# Residue-level determinants of predicted binding to a DUF1801 domain-containing protein

The target was a DUF1801 domain-containing protein from Chloroflexota.

Target sequence: MNESPAETDPLEAFLAGYSPDVRALALKARALVLDVMPGLLEQVDVPGKLLGYGWTATYKDTICVIMPLKAGVNLGFARGVDLPDPERLLTGTGKRARHVRLGTPADVERPALRVLLEAAAAAR

Starting binder, the first running best: MSLIDILKKILIKIIEIVLNFPEDDEDNEELSDYYIYILRNFEEVDYEDIIEVIKFLLKIVKKKLQ

Folding the sequences together gives this model.
């Protein structure tokens, strides 16, 4: 077991605290986000327990976040109320923020999820 | 820096602290929604939003102290 974590990739270190299933699901969601929006900047937000994705390194320009949980992964949208969501993937009760709960790899593969991400990219 | 901006920054830090304690996924979901809302929409967050977040944080803390 390594005793110096300073050489560990920050993403790998962040995800290491989650179960293998949650880690794999988060990486699958991440792959989708970066496929829809190549070149997004990734912020590993350890205090906030999420991965932030946006065209700048500030949260005011965030497109979406990946939020690993104990038993699943959320794909979060800080202005989710503004997104078209005909298949009702978005949940949440806050003023503007919404999220999609991803419990299985199949949830990431739903075409409606990609459409939602494309809408978020267009709304920038 | 205004008093409301100071309060927003304090709330962000409190949420970060609360997120680092064991809790169920439902509470984490809502905390994370508040977190990204405040960070993304910082200028638009008003007094009523702050009160709502404080109420939710108090509910979480009360649960953890039991």
């Amino acid at each position: 077991m390594n005793e110096s974590p300073a050489e560990t990739d920050p993403l790998e270190a962040f995800l290491a605290g989650y179960s293998p299933d949650v880690r794999a699901l988060a990486l699958k969601a991440r792959a989708l986000v970066l496929d829809v929006m190549p070149g997004l900047l990734e912020q590993v937000d350890v205090p906030g327990k999420l991965l932030g994705y946006g065209w700048t390194a500030t949260y005011k320009d965030t497109i979406c976040v990946i939020m690993p949980l104990k038993a699943g992964v959320n794909l979060g949208f800080a202005r989710g109320v503004d997104l078209p969501d005909p298949e009702r993937l978005l949940t949440g009760t806050g003023k503007r923020a919404r999220h999609v709960r991803l419990g299985t790899p199949a949830d990431v593969e739903r075409p409606a999820l990609r459409v939602l991400l494309e809408a978020a990219a267009a709304a920038r | 820096m205004s008093l409301i901006d100071i309060l927003k920054k304090i709330l962000i830090k409190i949420i970060e602290i609360v997120l680092n304690f064991p809790e169920d996924d439902e509470d984490n979901e809502e905390l994370s929604d508040y977190y990204i809302y405040i960070l993304r929409n910082f200028e638009e967050v008003d007094y009523e939003d702050i009160i709502e977040v404080i109420k939710f944080l108090l509910k979480i803390v009360k649960k953890k102290l039991q």

Nothing here was tested at the bench: the structures and the outcomes alike were computed, and every effect on binding is a model's prediction.

## The first helix and the loop that follows it

The first candidate carried three mutations: Glu16 to Leu, Leu19 to Glu and Glu23 to Arg. In the starting binder, Glu16 lay against the target's Pro47, with its negative charge close to the target's Asp45. Leu19, on the same helix, covered Gly48 and Lys49 and formed a hydrogen bond to Lys49 through its own backbone. Glu23, in the loop after the helix, used its backbone to reach the target's Lys70.

The candidate was predicted to bind far more weakly, and the starting binder was retained. The model settled on no reliable placement, so no new contacts can be read. One plausible contributor is Arg23, which would have brought a positive charge towards Lys70, but the three changes were not separated.

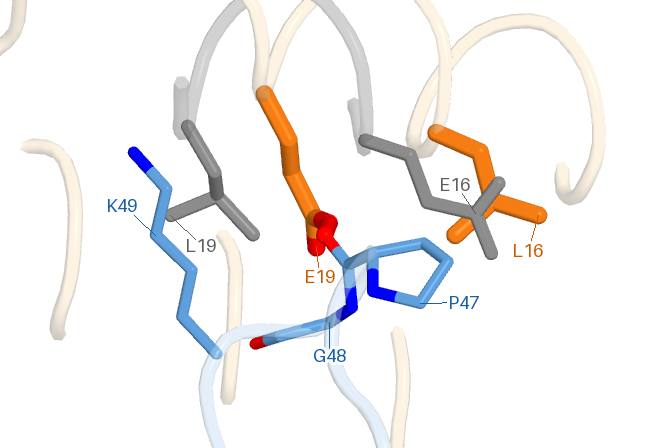
Leu19 to Glu and Glu16 to Leu near the target's Pro47, Gly48 and Lys49, with the old side chains in gray, the new ones in orange and the target's residues in blue. Each close-up shows one of several predicted models, with close polar atoms joined by dashes; the discussion ignores those that don't recur across predictions.

## The second helix, from Lys70 to Tyr59

The next candidate placed tryptophan at two positions on the second helix, Asp25 to Trp and Arg40 to Trp. Asp25 had packed against the target's Leu69 and Lys70, and its side chain had hydrogen-bonded to the backbone of Lys70 and Ala71. Arg40 had bonded to the backbone of Lys60 and Thr62 and lain along Lys60, Ala78 and Arg79, the last of which shares its positive charge.

In silico, this pair underperformed the running best by a wide margin, and the starting binder stood. Again the predicted placement was too uncertain to interpret. The loss of Asp25's polar contacts to a bulky, uncharged ring may have contributed.

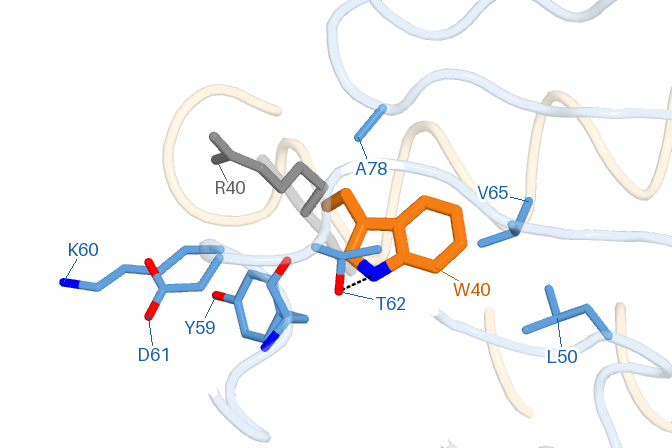
Arg40 to Trp, with the target's Tyr59, Lys60, Thr62 and Ala78 among the residues drawn.

A third candidate combined Glu16 to Asp, Ile36 to Met and Leu39 to Arg. Glu16 still faced Pro47 and Asp45. Ile36 sat in the middle of the second helix against the target's Val65, Gly76, Phe77, Ala78 and Ala97, and Leu39 rested on the ring of Tyr59.

This candidate was expected to be a weaker binder, so the starting binder was kept. Asp16 still touched Pro47, while Met36 lost Ala97. Arg39 stayed on Tyr59 and gained a salt bridge with Asp45. Elsewhere, Glu23 paired with Lys70 and Tyr35 reached Tyr59, but Asn41 no longer packed on Arg79. The added charge pairs did not bring a predicted gain, and the contacts do not show clearly why.

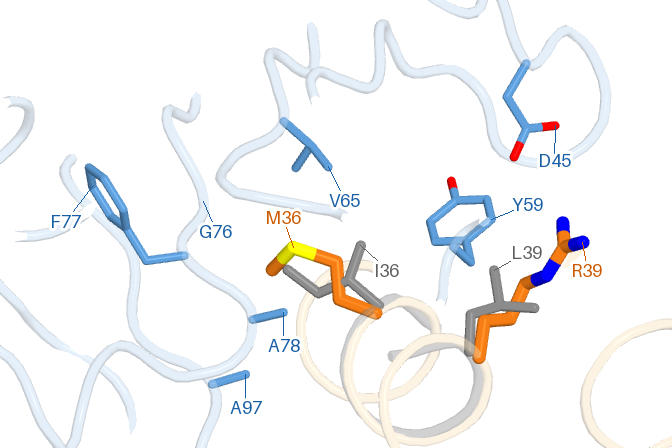
Ile36 to Met and Leu39 to Arg, with the target's Asp45, Tyr59, Val65 and Ala97 among the residues drawn.

The fourth candidate paired Leu39 to Ala with Glu44 to Gln. Leu39 was still the residue covering Tyr59. Glu44, further along the second helix, formed salt bridges with the target's Arg79 and Arg96.

Affinity was expected to be greatly reduced, and the running best did not change. Ala39 kept some contact with Tyr59, and Gln44 kept only a hydrogen bond to Arg96. Ile36 also lost Gly76, and Asn41 lost its packing on Arg79. Glutamine carries no charge, so the missing salt bridges are a likely part of the cost, though the smaller residue at 39 may share it.

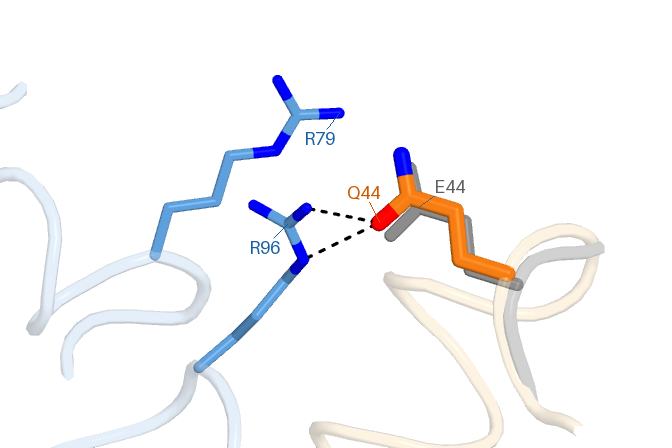
Glu44 to Gln beside the target's Arg79 and Arg96.

## The strand at His99

Asp33 to Leu was tried alone. Asp33, on the second helix, had packed on the target's Ala97 and hydrogen-bonded to His99, both near the start of a strand.

The single mutation was predicted to weaken binding severely, and it was not carried forward. The binder took up a different pose, in which Leu33 packed on Met67 instead. Leucine's side chain cannot hydrogen-bond to His99, which probably helped to unseat the original arrangement.

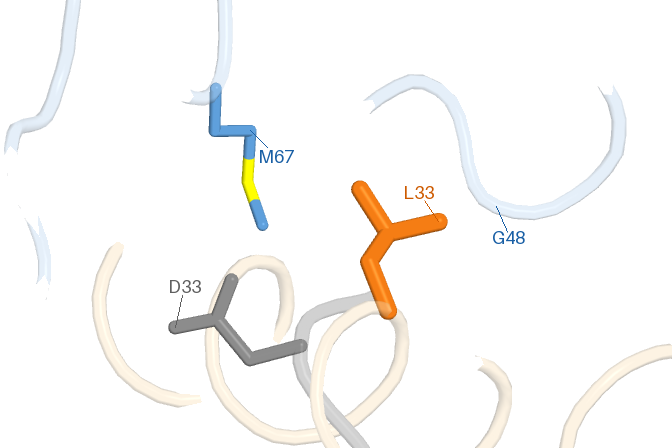
Asp33 to Leu near the target's Gly48 and Met67, with the old binder laid onto the new pose.

## Around Arg79 and Asp45

The sixth candidate joined Glu23 to Asp with Arg40 to Ala. Glu23 still offered its backbone to Lys70. Arg40 still reached the backbone of Lys60 and Thr62 and packed on Lys60, Ala78 and Arg79, with the two arginine charges close together.

This pair outperformed the running best in silico and replaced it. Asp23 made only slight contact with Lys70, and Ala40 formed a backbone hydrogen bond to Arg79. Glu29 gained a hydrogen bond to His99 but lost its packing on Leu69, and Glu44 lost its salt bridge with Arg79. Removing a positive charge from beside Arg79 may explain the predicted gain, although the change at 23 was not tested separately.

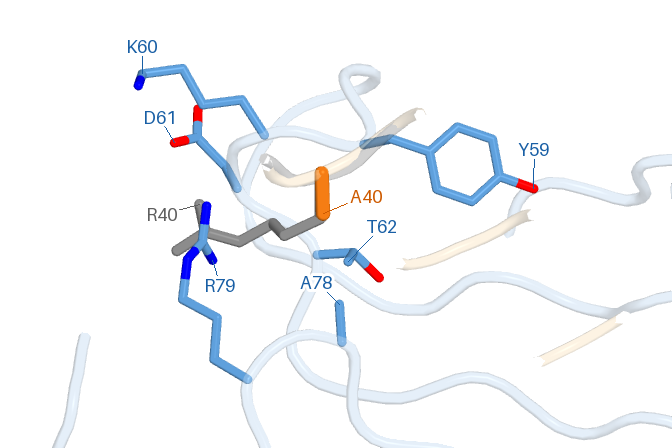
Arg40 to Ala, with the target's Tyr59, Lys60, Thr62, Ala78 and Arg79 among the residues drawn.

Starting from that binder, another candidate introduced Asn28 to Met, Tyr35 to Arg and Tyr37 to Phe. Asn28 had only grazed the target's Met67 and Leu69. Tyr35 had hydrogen-bonded to Asp45 and packed on Asp45, Gly48 and Leu50, while Tyr37 had lain over Lys95 and Arg96.

The trio was predicted to bind more tightly and became the running best. Met28 packed on Met67, and Phe37 kept the contacts of the tyrosine. Arg35 formed a salt bridge with Asp45, packed on Gly48 and hydrogen-bonded to Tyr59. Ile36 gave up Gly76 and Ala97, whereas Glu29 regained Leu69. The new pairing of opposite charges at Asp45 is a reasonable source of the gain, but no single mutation can be credited.

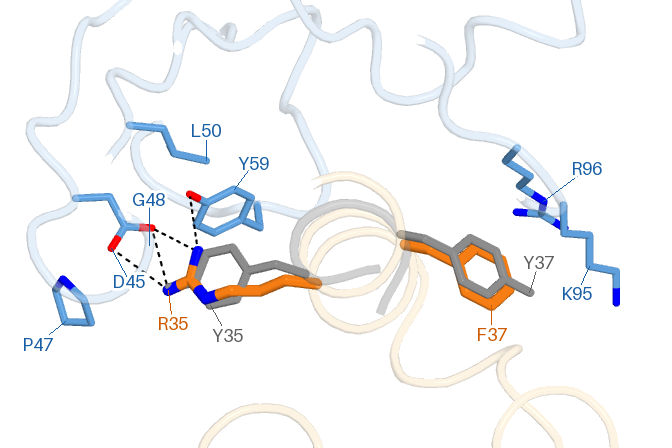
Tyr35 to Arg and Tyr37 to Phe, with the target's Asp45, Gly48, Tyr59, Lys95 and Arg96 among the residues drawn.

## Lys49, His99 and Arg101

The following candidate substituted large aromatic residues at two buried contacts, Leu19 to Trp and Asp33 to Phe. Leu19 now packed on Gly48, Lys49 and Met67. Asp33 touched Ala97 and His99 and kept its hydrogen bond to His99.

It was expected to be a far weaker binder, and the running best remained in place. No dependable pose emerged. Both new side chains are much bulkier, and phenylalanine cannot replace the aspartate's hydrogen bond; either factor could have disturbed the fit.

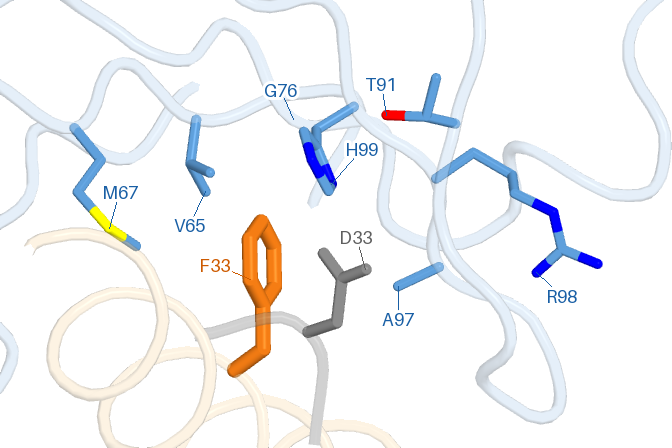
Asp33 to Phe, with the target's Met67, Ala97 and His99 among the residues drawn.

Glu29 to Gly and Asn41 to Asp were then combined. Glu29 was heavily engaged: it packed on the target's Leu69, Asn74, His99 and Arg101, hydrogen-bonded to His99 and formed a salt bridge with Arg101. Asn41 packed on and hydrogen-bonded to Arg96.

Predicted affinity was essentially unchanged, so the running best was not replaced. Gly29 retained only faint contacts, but Asp41 formed salt bridges with Arg79 and Arg96. Nearby, Glu30 reached Gly92 and the backbone of Thr93, Ile36 touched Leu50, and Met28 lost Met67. The new charge pairs may have offset the loss at 29.

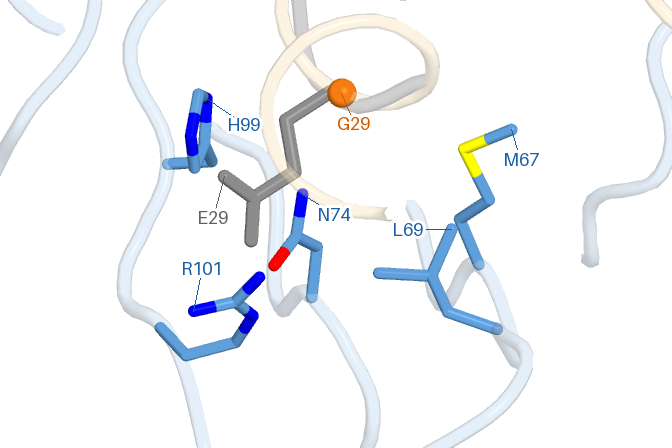
Glu29 to Gly near the target's Met67, Leu69, Asn74, His99 and Arg101.

The next candidate altered three positions: Glu26 to Asp, Leu39 to Asp and Asp49 to Leu. Glu26 made only marginal contact with Arg101, and Leu39 covered Tyr59. Asp49, on the third helix, formed a salt bridge with the target's Lys95.

This candidate underperformed in silico by a large margin and was set aside. Asp26 gained a salt bridge with Arg101 and Asp39 still touched Tyr59, but Leu49 held no lasting contact and Arg35 lost its hydrogen bond to Tyr59. The loss of the charge pair with Lys95 is one likely contributor.

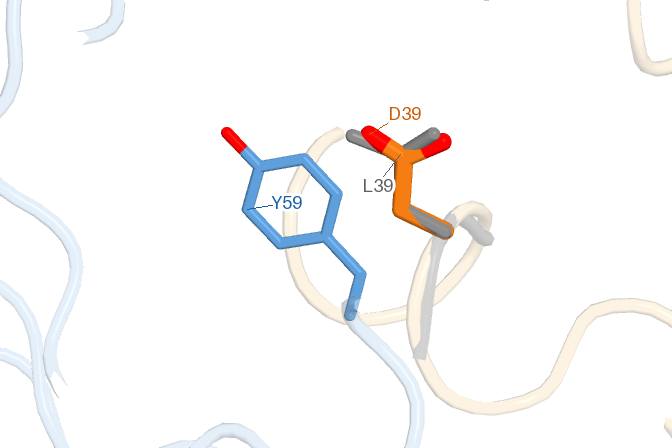
Leu39 to Asp beside the target's Tyr59.

## The margins of the interface and the Met67 strand

Glu43 to Asp was examined by itself. Glu43 had no stable contact with the target, despite lying on the second helix.

The model expected no real difference in binding, and the running best was kept. Asp43 was equally detached, and a shorter side chain of the same charge would be expected to matter little there.

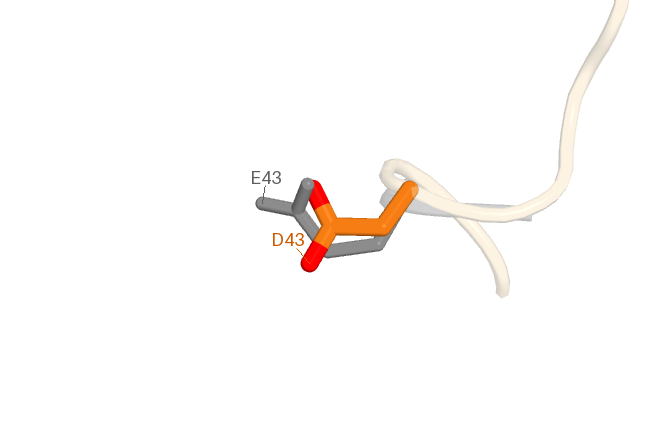
Glu43 to Asp, with no target residue close enough to be drawn.

Two further mutations came together, Met28 to Ile and Asp33 to Asn. Met28 packed on Met67, and Asp33 held Ala97 and His99.

The pair was expected to reduce affinity and was not adopted. Ile28 reached both Met67 and Leu69. Asn33 kept Ala97 and the hydrogen bond to His99, but no longer packed on His99; Arg35 again lost Tyr59. Asparagine lacks the negative charge of aspartate, which may matter here, though the contribution of Ile28 is unresolved.

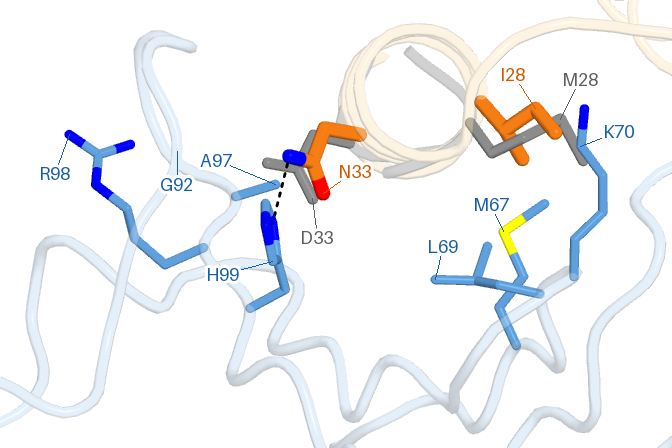
Asp33 to Asn and Met28 to Ile, with the target's Met67, Leu69, Ala97 and His99 among the residues drawn.

Asn20 to Leu was a single change on the first helix, where the asparagine had only brushed Lys49.

It was predicted to bind about as well as the running best, which was retained. Leu20 had no steady contact, and Arg35 lost its bond to Tyr59. The near-neutral result suggests that little depended on this side chain.

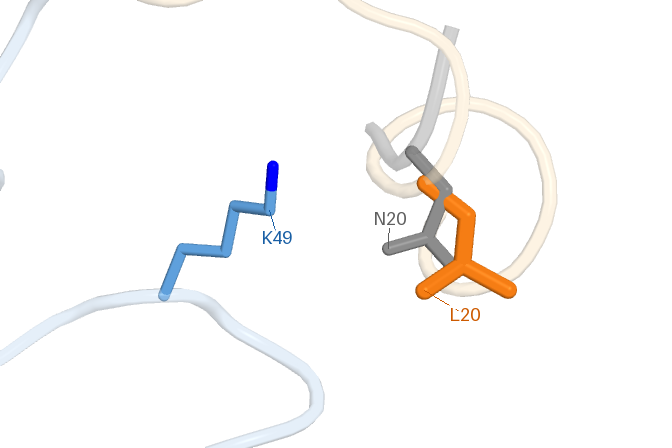
Asn20 to Leu beside the target's Lys49.

## The loop at Thr93 and the neighboring strands

Glu30 to Lys was also tested alone. Glu30, on the second helix, had hydrogen-bonded to the target's Thr93.

The lysine variant was expected to be a stronger binder and became the running best. Yet Lys30 scarcely met Thr93. Ile36 regained Gly76 and Ala97, and Ala40 its backbone bond to Arg79, while Met28 lost Met67, Arg35 lost Tyr59 and Asn41 lost its bond to Arg96. The direct contacts of residue 30 do not explain the gain.

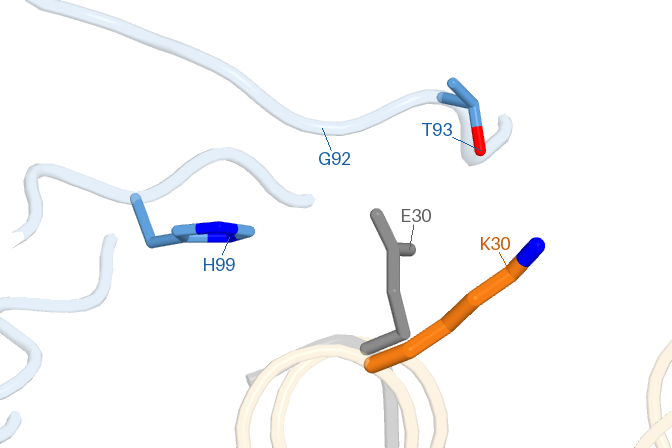
Glu30 to Lys near the target's Gly92, Thr93 and His99.

Another candidate made three sites aliphatic: Leu19 to Ile, Glu29 to Ile and Asp49 to Val. Leu19 packed on Gly48 and Lys49, Glu29 held His99 and Arg101 through polar contacts as well as packing, and Asp49 was paired with Lys95.

It was predicted to bind more weakly, and the running best survived. Ile19 lost Gly48. Ile29 kept the packing but not the hydrogen bond or salt bridge, and Val49 merely packed on Lys95. Asp25 and Glu26 formed new salt bridges with Arg101, but Asp25 lost its bond to the backbone of Ala71. Uncharged side chains at 29 and 49 cannot form the original charge pairs, a likely part of the decline.

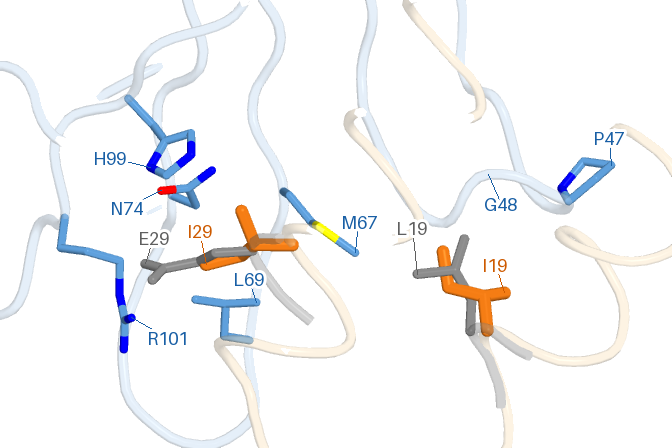
Glu29 to Ile and Leu19 to Ile, with the target's Gly48, Lys49 absent from view, and Leu69, His99 and Arg101 among the residues drawn.

Finally, Lys30 to Gln was joined with Ser32 to Leu. Lys30 hardly touched Thr93, and Ser32 packed on Met67.

The predicted binding was about the same, so neither mutation was carried forward. Gln30 behaved much like the lysine, and Leu32 packed on Lys49 as well as Met67. Glu29 gained a hydrogen bond to Asn74 but lost packing on Leu69, Asn74 and Arg101. This exchange of contacts may account for the balance.

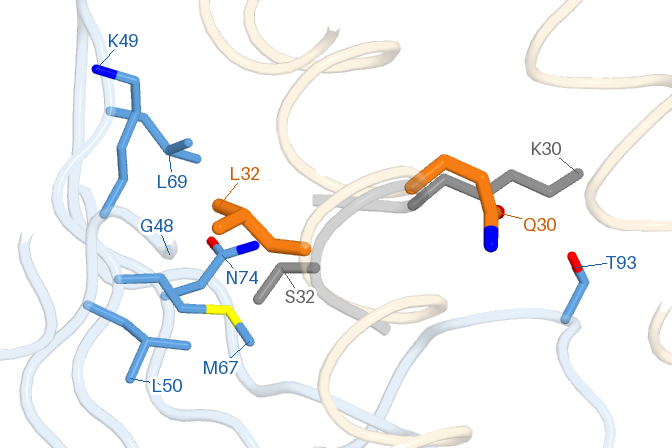
Ser32 to Leu and Lys30 to Gln, with the target's Lys49, Met67, Asn74 and Thr93 among the residues drawn.

The overall best was therefore the Lys30 binder, which also carried Asp23, Met28, Arg35, Phe37 and Ala40. It was predicted to bind far more tightly than the starting binder.

Final binder: MSLIDILKKILIKIIEIVLNFPDDDEDMEKLSDYRIFILANFEEVDYEDIIEVIKFLLKIVKKKLQ

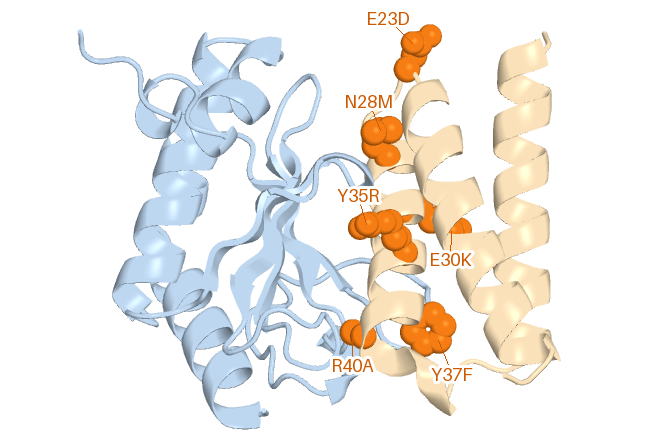
The whole final complex, with the target in pale blue, the binder in pale orange and the side chains that differ from the start as orange spheres.

## What this target wants from a binder

The predictions favor a second helix that matches the target's charges. Asp33 should be kept near Ala97 and His99: leucine alone was severely unfavorable, and phenylalanine and asparagine appeared only in losing combinations. Acids at 44 and 49 suit Arg96 and Lys95, and every combination that neutralized either was predicted to be weaker. Glu29 suits His99 and Arg101, although its loss was tolerated alongside Asp41.

Opposite Asp45, arginine at 35 is favored; beside Arg79, a small, uncharged alanine at 40 is favored over arginine. Both arrived with other mutations, so their separate effects remain uncertain. Phe37 preserves the cover over Lys95 and Arg96.

Leucine is the safest choice at 19, against Gly48 and Lys49, and at 39, against Tyr59; the replacements tried at each accompanied predicted losses, never in isolation. Ile36 fills the surface around Val65, Gly76 and Ala97. Lysine is favored at 30 for reasons the contacts leave open, while positions 20 and 43 tolerated the single changes tried. The predictions advise against bulky aromatics at 19, 25, 33 and 40, with the caution that tryptophan and phenylalanine were tested there only in pairs.